Nanobody variants against a Planococcaceae STAS/SEC14 domain-containing protein

The target is a STAS/SEC14 domain-containing protein from Planococcaceae, or possibly one domain of it: MLSFFTSKDEQTFAIEVEGKVTKDDLKKFDNVVFEKFRNDQKFNVYAVIGDIDTPTAGAMFEELAIDAKRWSQYNKLAVVSEKDWLDKVSGALDKLPGVQAKHFPMDQMEAAWDWIKER

The starting nanobody, numbered sequentially rather than by an antibody scheme, is: EVQLVESGGGLVQPGGSLRLSCAASGFTLVFPGYIHWVRRAPGKGEELVARINVLEDSTYYADSVKGRFTISADISKNTAYLQMNSLRVEDTAVYYCARADGFGGGFDNIDYFDHWGQGTLVTVSS

Computed backbone of the complex, before any changes:
């Protein structure tokens, strides 16, 4: 399940990801994001990753990573979770051109917002 | 484009060892996080030999190979490995690395694997 919550920054989508994620969930996310921002505007994502298994997470991030058009507008991706294996995921995403990705533990949610807002 | 390329097969005597490699391109082993070794012996169907979840570093082995085979992965080289020790004649097969489609949900079911390498032949014979 992927749901939006109130963001602390106008250029940042705040989402919570938990349980099963589908291709339809990713399409809904894309529709919201790309209707709000013009094709030449960049945005950030602040993602709180809750109880999700590694097969679901791997599938979700692979689907996001394949489409180069999808990533052209991404700037920063903060991944907030207790799941330590998201360090490996964030490291792989950080290698995408024009994208910065970083994992934060749940007790560092404010630090993740500070990092998102850095210029 | 997703590609998997196996290497390291060959002829070996019973009790010998081989190390197979599976080089991945067009995707990272971190996504979807699973990579498998499957074998097909002459005249037989496909057998899932081993699987690694590279995110959690957890493994699965078929009972026929437990204690003899070790699967591993090197994320920095985007390569999975199968170390095969104490080889037996019945291990003779073409060995494939494979993965399922990310949202397929069949990461432990060969019928849902949609990306396969070309295979590498392992022959165990005196």
């Amino acid at each position: 399940m992927l749901s939006f919550f109130t963001s602390k920054d106008e250029q940042t989508f705040a989402i919570e990801v938990e349980g099963k994620v589908t291709k339809d969930d990713l399409k809904k996310f894309d529709n919201v994001v790309f209707e709000k921002f013009r094709n030449d505007q960049k945005f950030n994502v602040y993602a709180v990753i809750g109880d999700i298994d590694t097969p679901t997470a791997g599938a979700m991030f692979e689907e996001l990573a394949i489409d180069a058009k999808r990533w052209s507008q991404y700037n920063k991706l903060a991944v907030v979770s207790e799941k330590d294996w998201l360090d490996k995921v964030s490291g792989a995403l950080d290698k995408l051109p024009g994208v910065q990705a970083k994992h934060f533990p749940m007790d560092q949610m404010e630090a993740a917002w500070d990092w998102i807002k850095e210029r | 484009e997703v590609q998997l390329v196996e290497s390291g097969g060959g002829l070996v005597q019973p009790g010998g060892s081989l190390r197979l490699s599976c080089a991945a391109s067009g995707f990272t082993l971190v996504f979807p996080g699973y990579i498998h070794w499957v074998r097909r012996a002459p005249g037989k169907g496909e057998e899932l030999v081993a699987r690694i979840n590279v995110l959690e570093d957890s493994t699965y082995y078929a009972d026929s190979v437990k204690g003899r085979f070790t699967i591993s992965a090197d994320i920095s080289k985007n390569t999975a490995y199968l170390q095969m020790n104490s080889l037996r004649v019945e291990d003779t097969a073409v060995y494939y690395c494979a993965r399922a489609d990310g949202f397929g949900g069949g990461f432990d079911n060969i019928d849902y694997f949609d990306h396969w390498g070309q295979g590498t032949l392992v022959t165990v014979s005196s």

All structures and outcomes here are a prediction model's expectations, not measurements, and real binding may differ.

Round 1 makes p.Phe31Asn/p.Asp101Glu, in the binder's CDR1 and CDR3, and comes out behind the starting design in the prediction. Binder Phe31 lies against target Phe61, Glu62, Ala65, Val89, Ala92 and Leu93, while Asp101 has no lasting contact. The variant cannot be placed reliably. A small polar amide probably suits this largely hydrophobic patch poorly, though the edits are not separated. The start remains the working design.

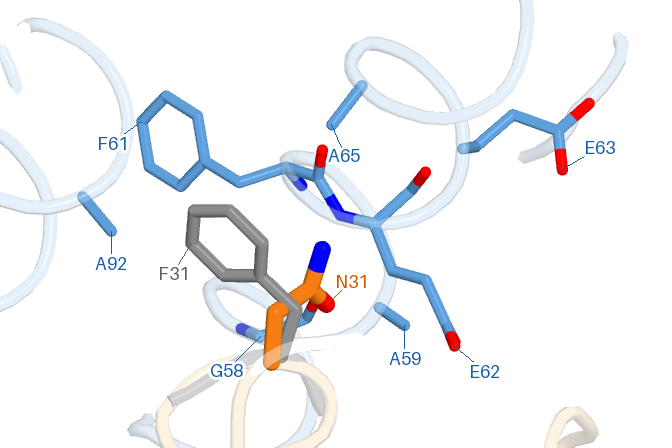
Binder edit p.Phe31Asn is overlaid on the earlier pose, with the old side chain gray, the new one orange and target residues, including Phe61, Glu62 and Ala92, blue. Throughout, dashed lines are the polar contacts of just the one model drawn; the description keeps to bonds found in a majority of the models.

Round 2 tries p.Glu56Tyr/p.Phe107Ile, in CDR2 and CDR3, and the prediction puts it behind. In the working design, binder Glu56 rests on target Thr54, and binder Phe107 on target Pro55. No dependable pose emerges for the variant, which is dropped. Aromatic rings stack well on proline, so losing the ring at 107 may matter, but so may trading a carboxylate for a bulky ring at 56.

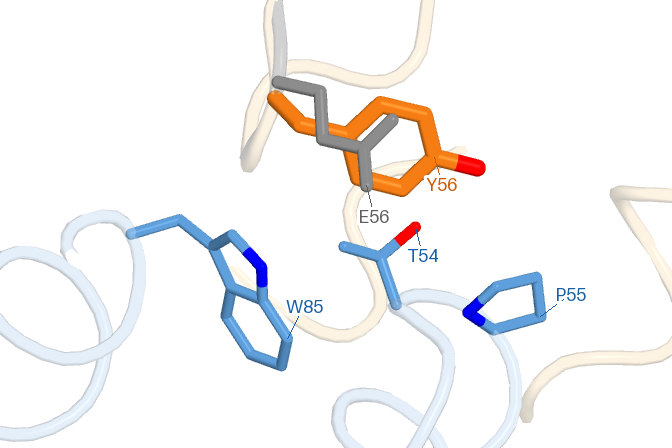
Binder edit p.Glu56Tyr is overlaid on the earlier pose beside target Thr54, Pro55 and Trp85.

In round 3, the CDR1 edit p.Pro32Ala comes out ahead. The proline only grazes target Thr54, Pro55, Gly58, Ala59 and Glu62, and the alanine just brushes Pro55. The gains appear elsewhere: binder Val30 meets target Lys88, binder Glu56 meets target Trp85, and binder Gly102 makes a backbone hydrogen bond to target Thr56. Removing the rigid ring plausibly lets the loops settle against the target's helices. This variant becomes the working design.

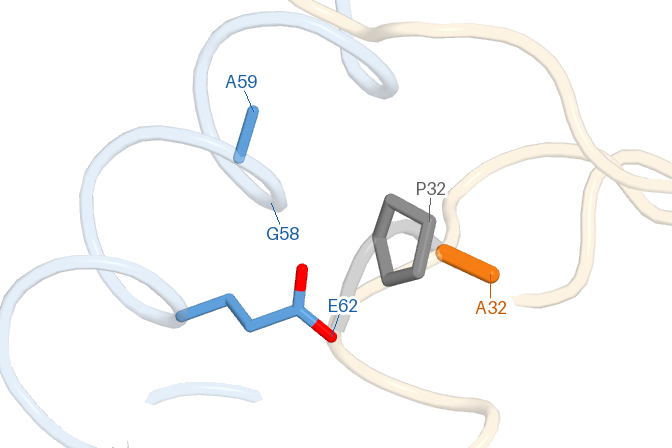
Binder edit p.Pro32Ala is shown with target Gly58, Ala59 and Glu62.

Round 4 combines p.Phe27Tyr/p.Glu56Ala, in CDR1 and CDR2, and falls far behind the working design. Beforehand, binder Phe27 skims target Glu62, and binder Glu56 lies against target Thr54 and Trp85, hydrogen bonding to the latter. The variant's placement is uncertain, and it is set aside. Alanine cannot accept a side-chain hydrogen bond from tryptophan, which is a likely cost, although the new hydroxyl at 27 may contribute.

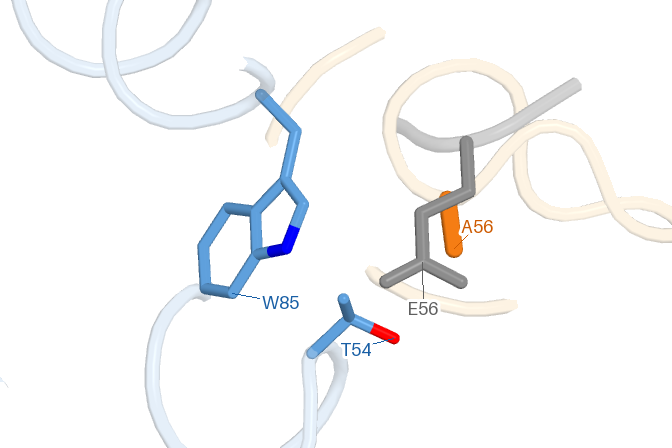
Binder edit p.Glu56Ala is superimposed on the earlier pose near target Thr54 and Trp85.

With p.Thr28Phe/p.Gly102Leu, in CDR1 and CDR3, round 5 comes out far behind in the prediction. Binder Thr28 lightly touches target Ala92, and binder Gly102 supplies the backbone hydrogen bond to target Thr56. Both replacements add bulk, and the model finds no convincing arrangement for them. Leucine may leave too little room for the backbone's close approach, but either edit could be responsible. Neither is kept.

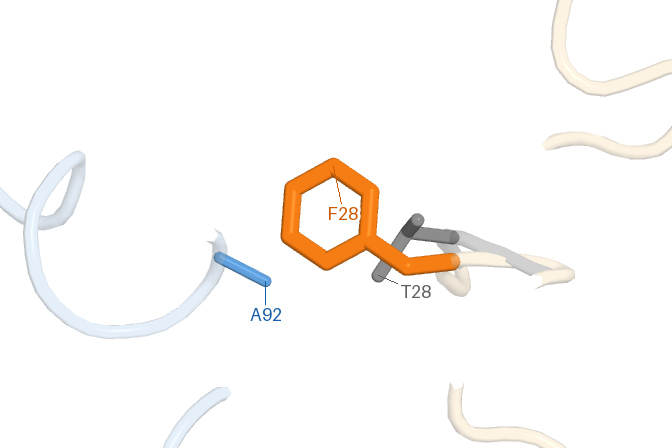
Binder edit p.Thr28Phe is overlaid on the earlier pose next to target Ala92.

Round 6 introduces p.Phe103Tyr/p.Phe107Tyr, both in CDR3, and finishes behind. Binder Phe103 nestles among target Val21 and Thr22, in a loop, and the helical Lys23, Leu26, Ala59 and Met60. Tyr103 hydrogen bonds to the backbone of target Ala59 but gives up Leu26 and Met60. Binder position 107 loses its light touch on target Pro55, and the bond from binder Gly102 to target Thr56 disappears. The new polar contact apparently does not repay these losses, and both phenylalanines stay.

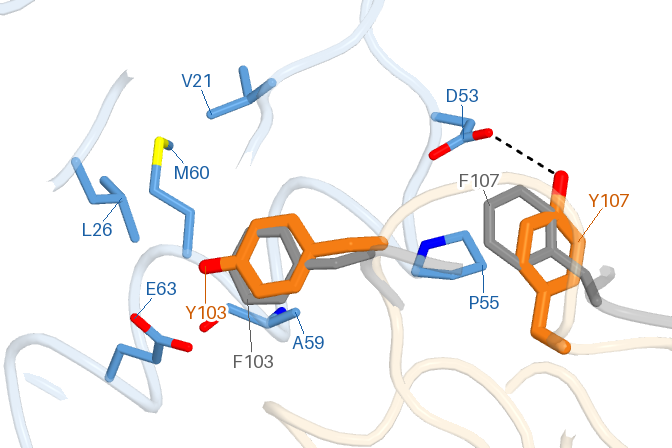
Binder edits p.Phe103Tyr/p.Phe107Tyr appear with target residues including Leu26, Pro55, Ala59 and Met60.

Round 7 makes p.Phe27Ala/p.Arg99Tyr, in CDR1 and CDR3, and the prediction places it far behind. Both original residues are near target Glu62: Phe27 brushes it, and Arg99 forms a salt bridge with it. The variant has no trustworthy pose and is discarded. Neutral tyrosine cannot replace the charge pair, which may explain part of the drop, though the ring at 27 goes at the same time.

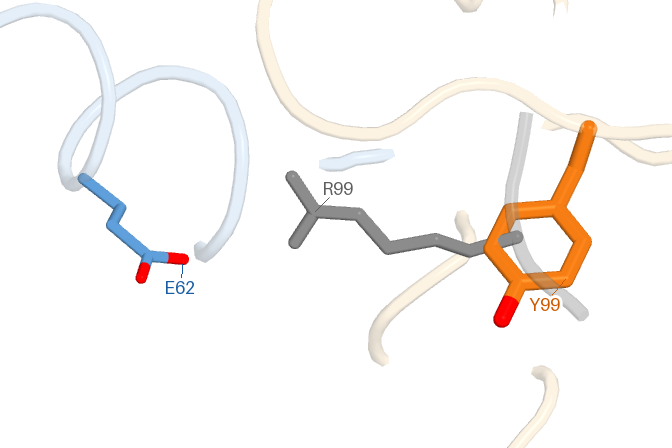
Binder edit p.Arg99Tyr is shown beside target Glu62.

In round 8, the CDR1 pair p.Phe31Tyr/p.Tyr34His comes out far behind. In the working design, Phe31 sits against target Phe61, Glu62, Ala65, Ala92 and Leu93, and binder Tyr34 covers target Pro55. The new contacts cannot be read with confidence. A hydroxyl may be costly to bury at 31, and the smaller, more polar histidine may cover the proline less well. The working design is unchanged.

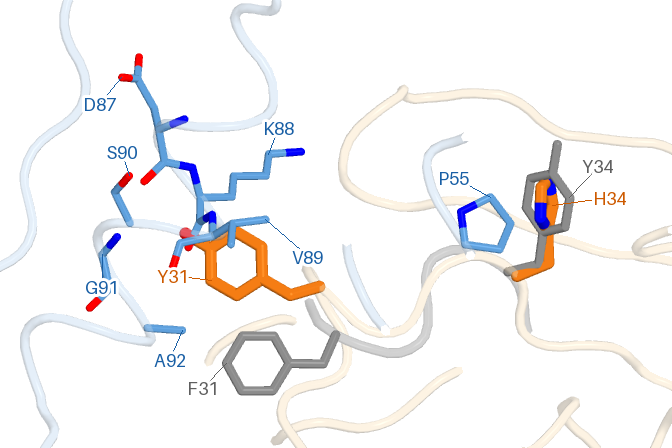
Binder edits p.Phe31Tyr/p.Tyr34His are overlaid on the earlier pose with target residues including Pro55, Lys88, Val89 and Ala92.

Round 9 tests p.Gly102Ile alone, in CDR3, and it lands far behind. The glycine's backbone bonds to target Thr56, whereas the isoleucine variant has no reliable placement. Together with the leucine in round 5, this suggests that the loop needs glycine's small size or backbone freedom here. Gly102 is retained.

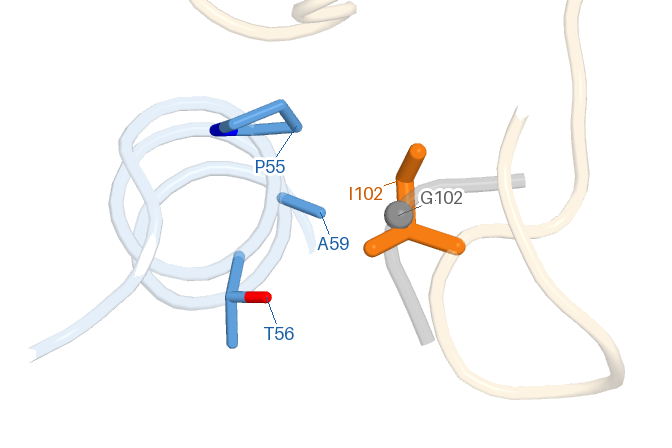
Binder edit p.Gly102Ile is drawn with target Pro55, Thr56 and Ala59.

Round 10 makes the CDR1 edit p.Phe27Ile, which comes out far behind in the prediction. Binder Phe27 has only a glancing contact with target Glu62, and the variant's pose is unresolved, so the contacts do not explain so large a drop. Perhaps a beta-branched side chain disturbs the loop's shape. The edit is not carried forward.

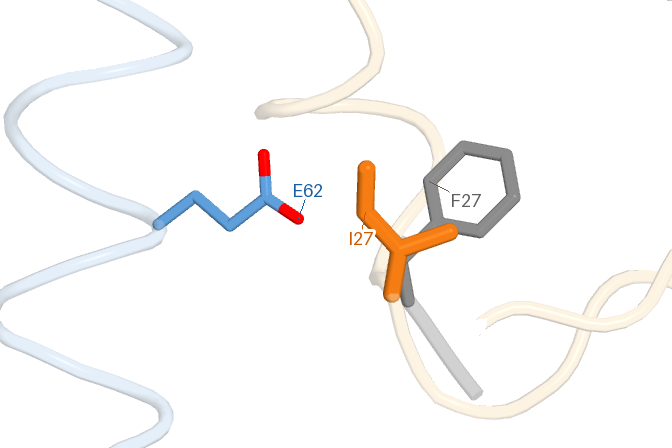
Binder edit p.Phe27Ile appears next to target Glu62.

Round 11 takes p.Phe103Tyr by itself, and this CDR3 variant ends far behind. The phenylalanine fits among target Val21, Thr22, Lys23, Leu26, Ala59 and Met60, but with tyrosine the model cannot settle on a pose. This mostly nonpolar site seems to tolerate a hydroxyl poorly, and Phe103 stays. The contacts do not explain why the double edit in round 6 costs less.

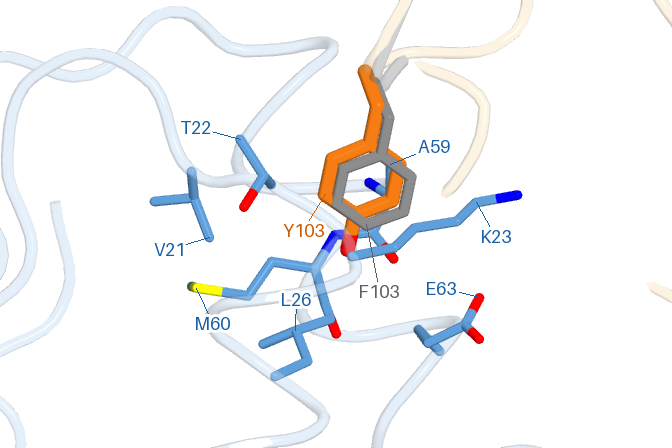
Binder edit p.Phe103Tyr is shown among target residues including Val21, Lys23, Leu26, Ala59 and Met60.

With the CDR1 pair p.Phe27Arg/p.Thr28Met, round 12 comes out ahead in the prediction. Marginal contacts become substantial: binder Arg27 lies against target Glu62 and forms a salt bridge with it, while binder Met28 rests on target Ala92. Binder Phe31 lets go of that alanine, and binder Asn53 gains packing against target Thr54. Charge pairing and methionine's longer nonpolar reach could each help, but their shares are unknown. Both edits enter the working design.

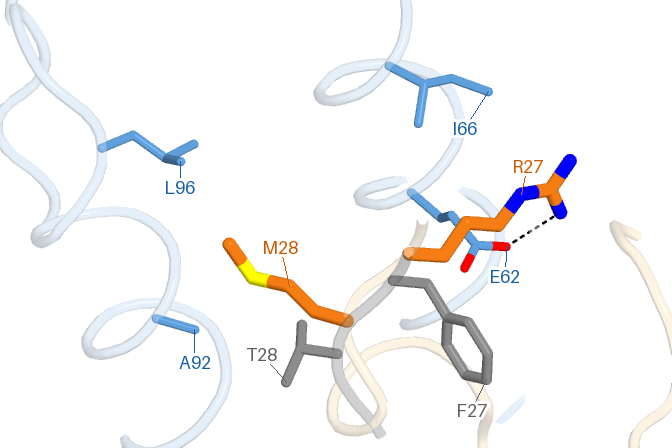
Binder edits p.Phe27Arg/p.Thr28Met are shown with target Glu62, Ile66, Ala92 and Leu96.

Round 13 tries p.Phe31Leu in CDR1 and falls far behind. The phenylalanine spans target Gly58, Phe61, Glu62 and Leu93, whereas leucine keeps only Glu62. Hydrophobic character alone appears insufficient, and bridging these helical surfaces probably takes the ring's length and broad face. The working design keeps Phe31.

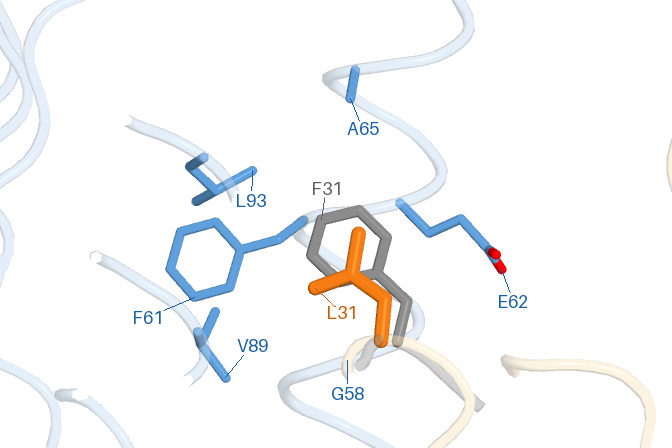
Binder edit p.Phe31Leu is drawn with target residues including Gly58, Phe61, Glu62 and Leu93.

Round 14 combines p.Arg27Phe/p.Gly106Asp, in CDR1 and CDR3, and the prediction puts it far ahead. Binder position 27 trades its salt bridge with target Glu62 for a faint touch, and position 106 has no persistent target contact before or after. Binder Phe31 gains a hydrogen bond between its backbone and that of target Ala59. These contacts hardly account for the size of the gain. Aspartate may restrain CDR3, or phenylalanine may support CDR1, but neither edit is tested alone. Both pass into the working design.

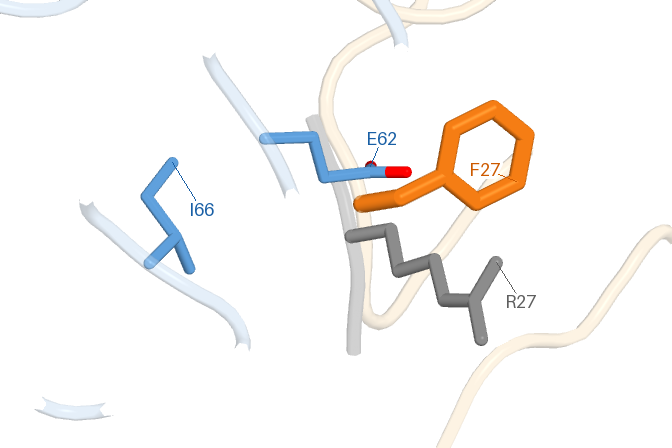
Binder edit p.Arg27Phe appears with target Glu62 and Ile66.

In round 15, p.Phe27Arg/p.Val30Thr, both in CDR1, comes out far behind. The pose shifts. Where binder Phe27 skims target Glu62, Arg27 lies against Glu62 and Ile66 and forms a salt bridge with Glu63. Binder Val30 rests on target Lys88 and Val89, but Thr30 merely grazes target Glu62. Binder Met28 moves from target Ala92 to Leu96, binder Leu29 meets target Phe61 and Leu93, and binder Phe31 loses target Gly58 and its backbone bond to Ala59. A polar group at 30 may loosen a hydrophobic anchor, or arginine may draw the loop toward the acidic residues. Neither edit is kept.

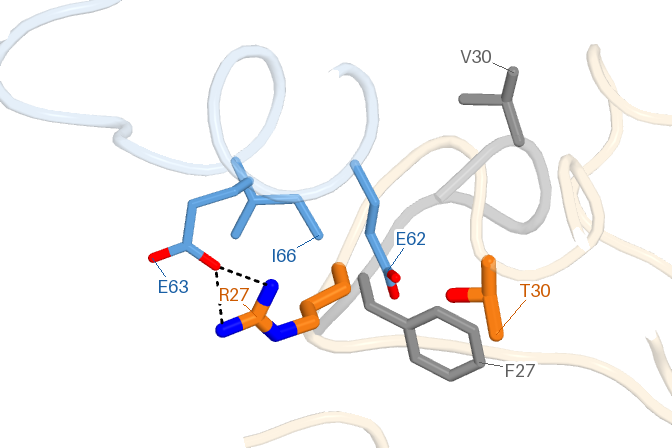
Binder edits p.Phe27Arg/p.Val30Thr are shown near target Glu62, Glu63 and Ile66, with the old binder overlaid on the new pose.

Round 16 makes the CDR2 edit p.Asn53Gln, which finishes far behind in the prediction. Asparagine both touches target Thr54 and hydrogen bonds to it, while glutamine touches Thr54 and Pro55 without that bond. Binder Glu56 gains a hydrogen bond to target Thr54 and binder Phe103 reaches target Thr56, but binder Met28, Val30 and Phe31 lose target Ala92, Val89 and Gly58, respectively. The extra methylene seems to misplace the amide and disturb the seating of CDR1. Asn53 stays.

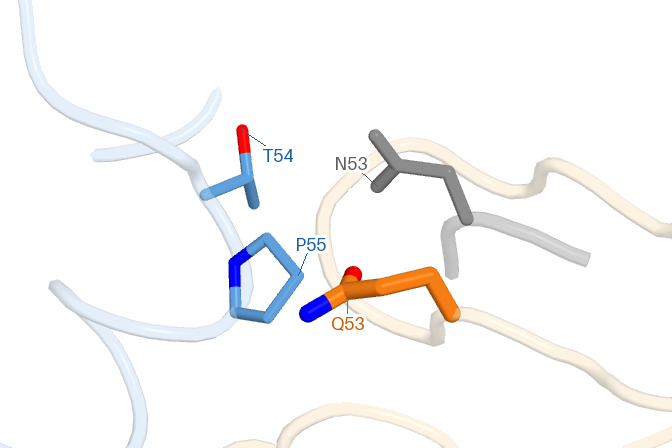
Binder edit p.Asn53Gln is shown beside target Thr54 and Pro55.

The best variant overall is the working design from round 14, which carries p.Thr28Met/p.Pro32Ala/p.Gly106Asp relative to the start. It comes out far ahead of the start, with a confidently predicted interface.

Its sequence is: EVQLVESGGGLVQPGGSLRLSCAASGFMLVFAGYIHWVRRAPGKGEELVARINVLEDSTYYADSVKGRFTISADISKNTAYLQMNSLRVEDTAVYYCARADGFGGDFDNIDYFDHWGQGTLVTVSS

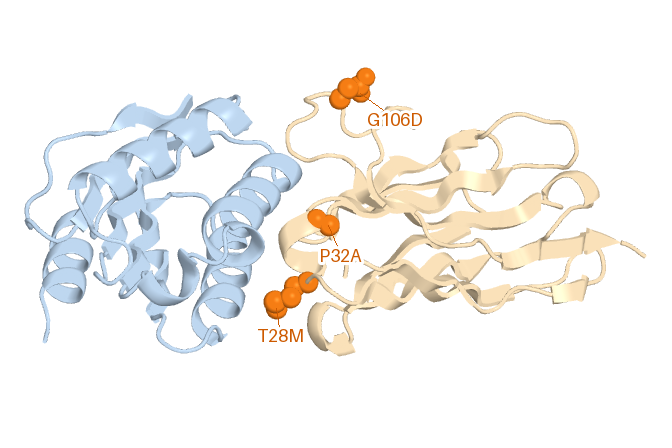
The whole final complex is shown with the target pale blue, the binder pale orange and the side chains that differ from the start as orange spheres.

Against this target, the predictions favor phenylalanine at binder position 31, against target Gly58, Phe61, Glu62 and Leu93, and at 103, in the site around target Leu26, Ala59 and Met60. Nonpolar contacts surround these anchors: binder Met28, Val30 and Leu55 cover the helical surface from target Trp85 to Ala92, and the rings of binder Tyr34 and Phe107 meet target Pro55. The favored polar residues match their partners in length and charge, with binder Asn53 at target Thr54, binder Glu56 at target Thr54 and Trp85, and salt bridges from binder Asp57 and Arg99 to target Lys88 and Glu62, respectively. Backbone hydrogen bonds to target Thr56, Ala59 and Lys88 complete the modelled fit.

The predictions also favor alanine over proline at binder position 32 and glycine at 102, probably for loop shape, along with Phe27 and Asp106 as a pair. They disfavor leucine at 31, a hydroxyl on the ring at 103, bulk at 102, isoleucine at 27 and a longer amide at 53. In these models, a new hydrogen bond or salt bridge is a poor trade when the packing around the aromatic anchors unravels with it.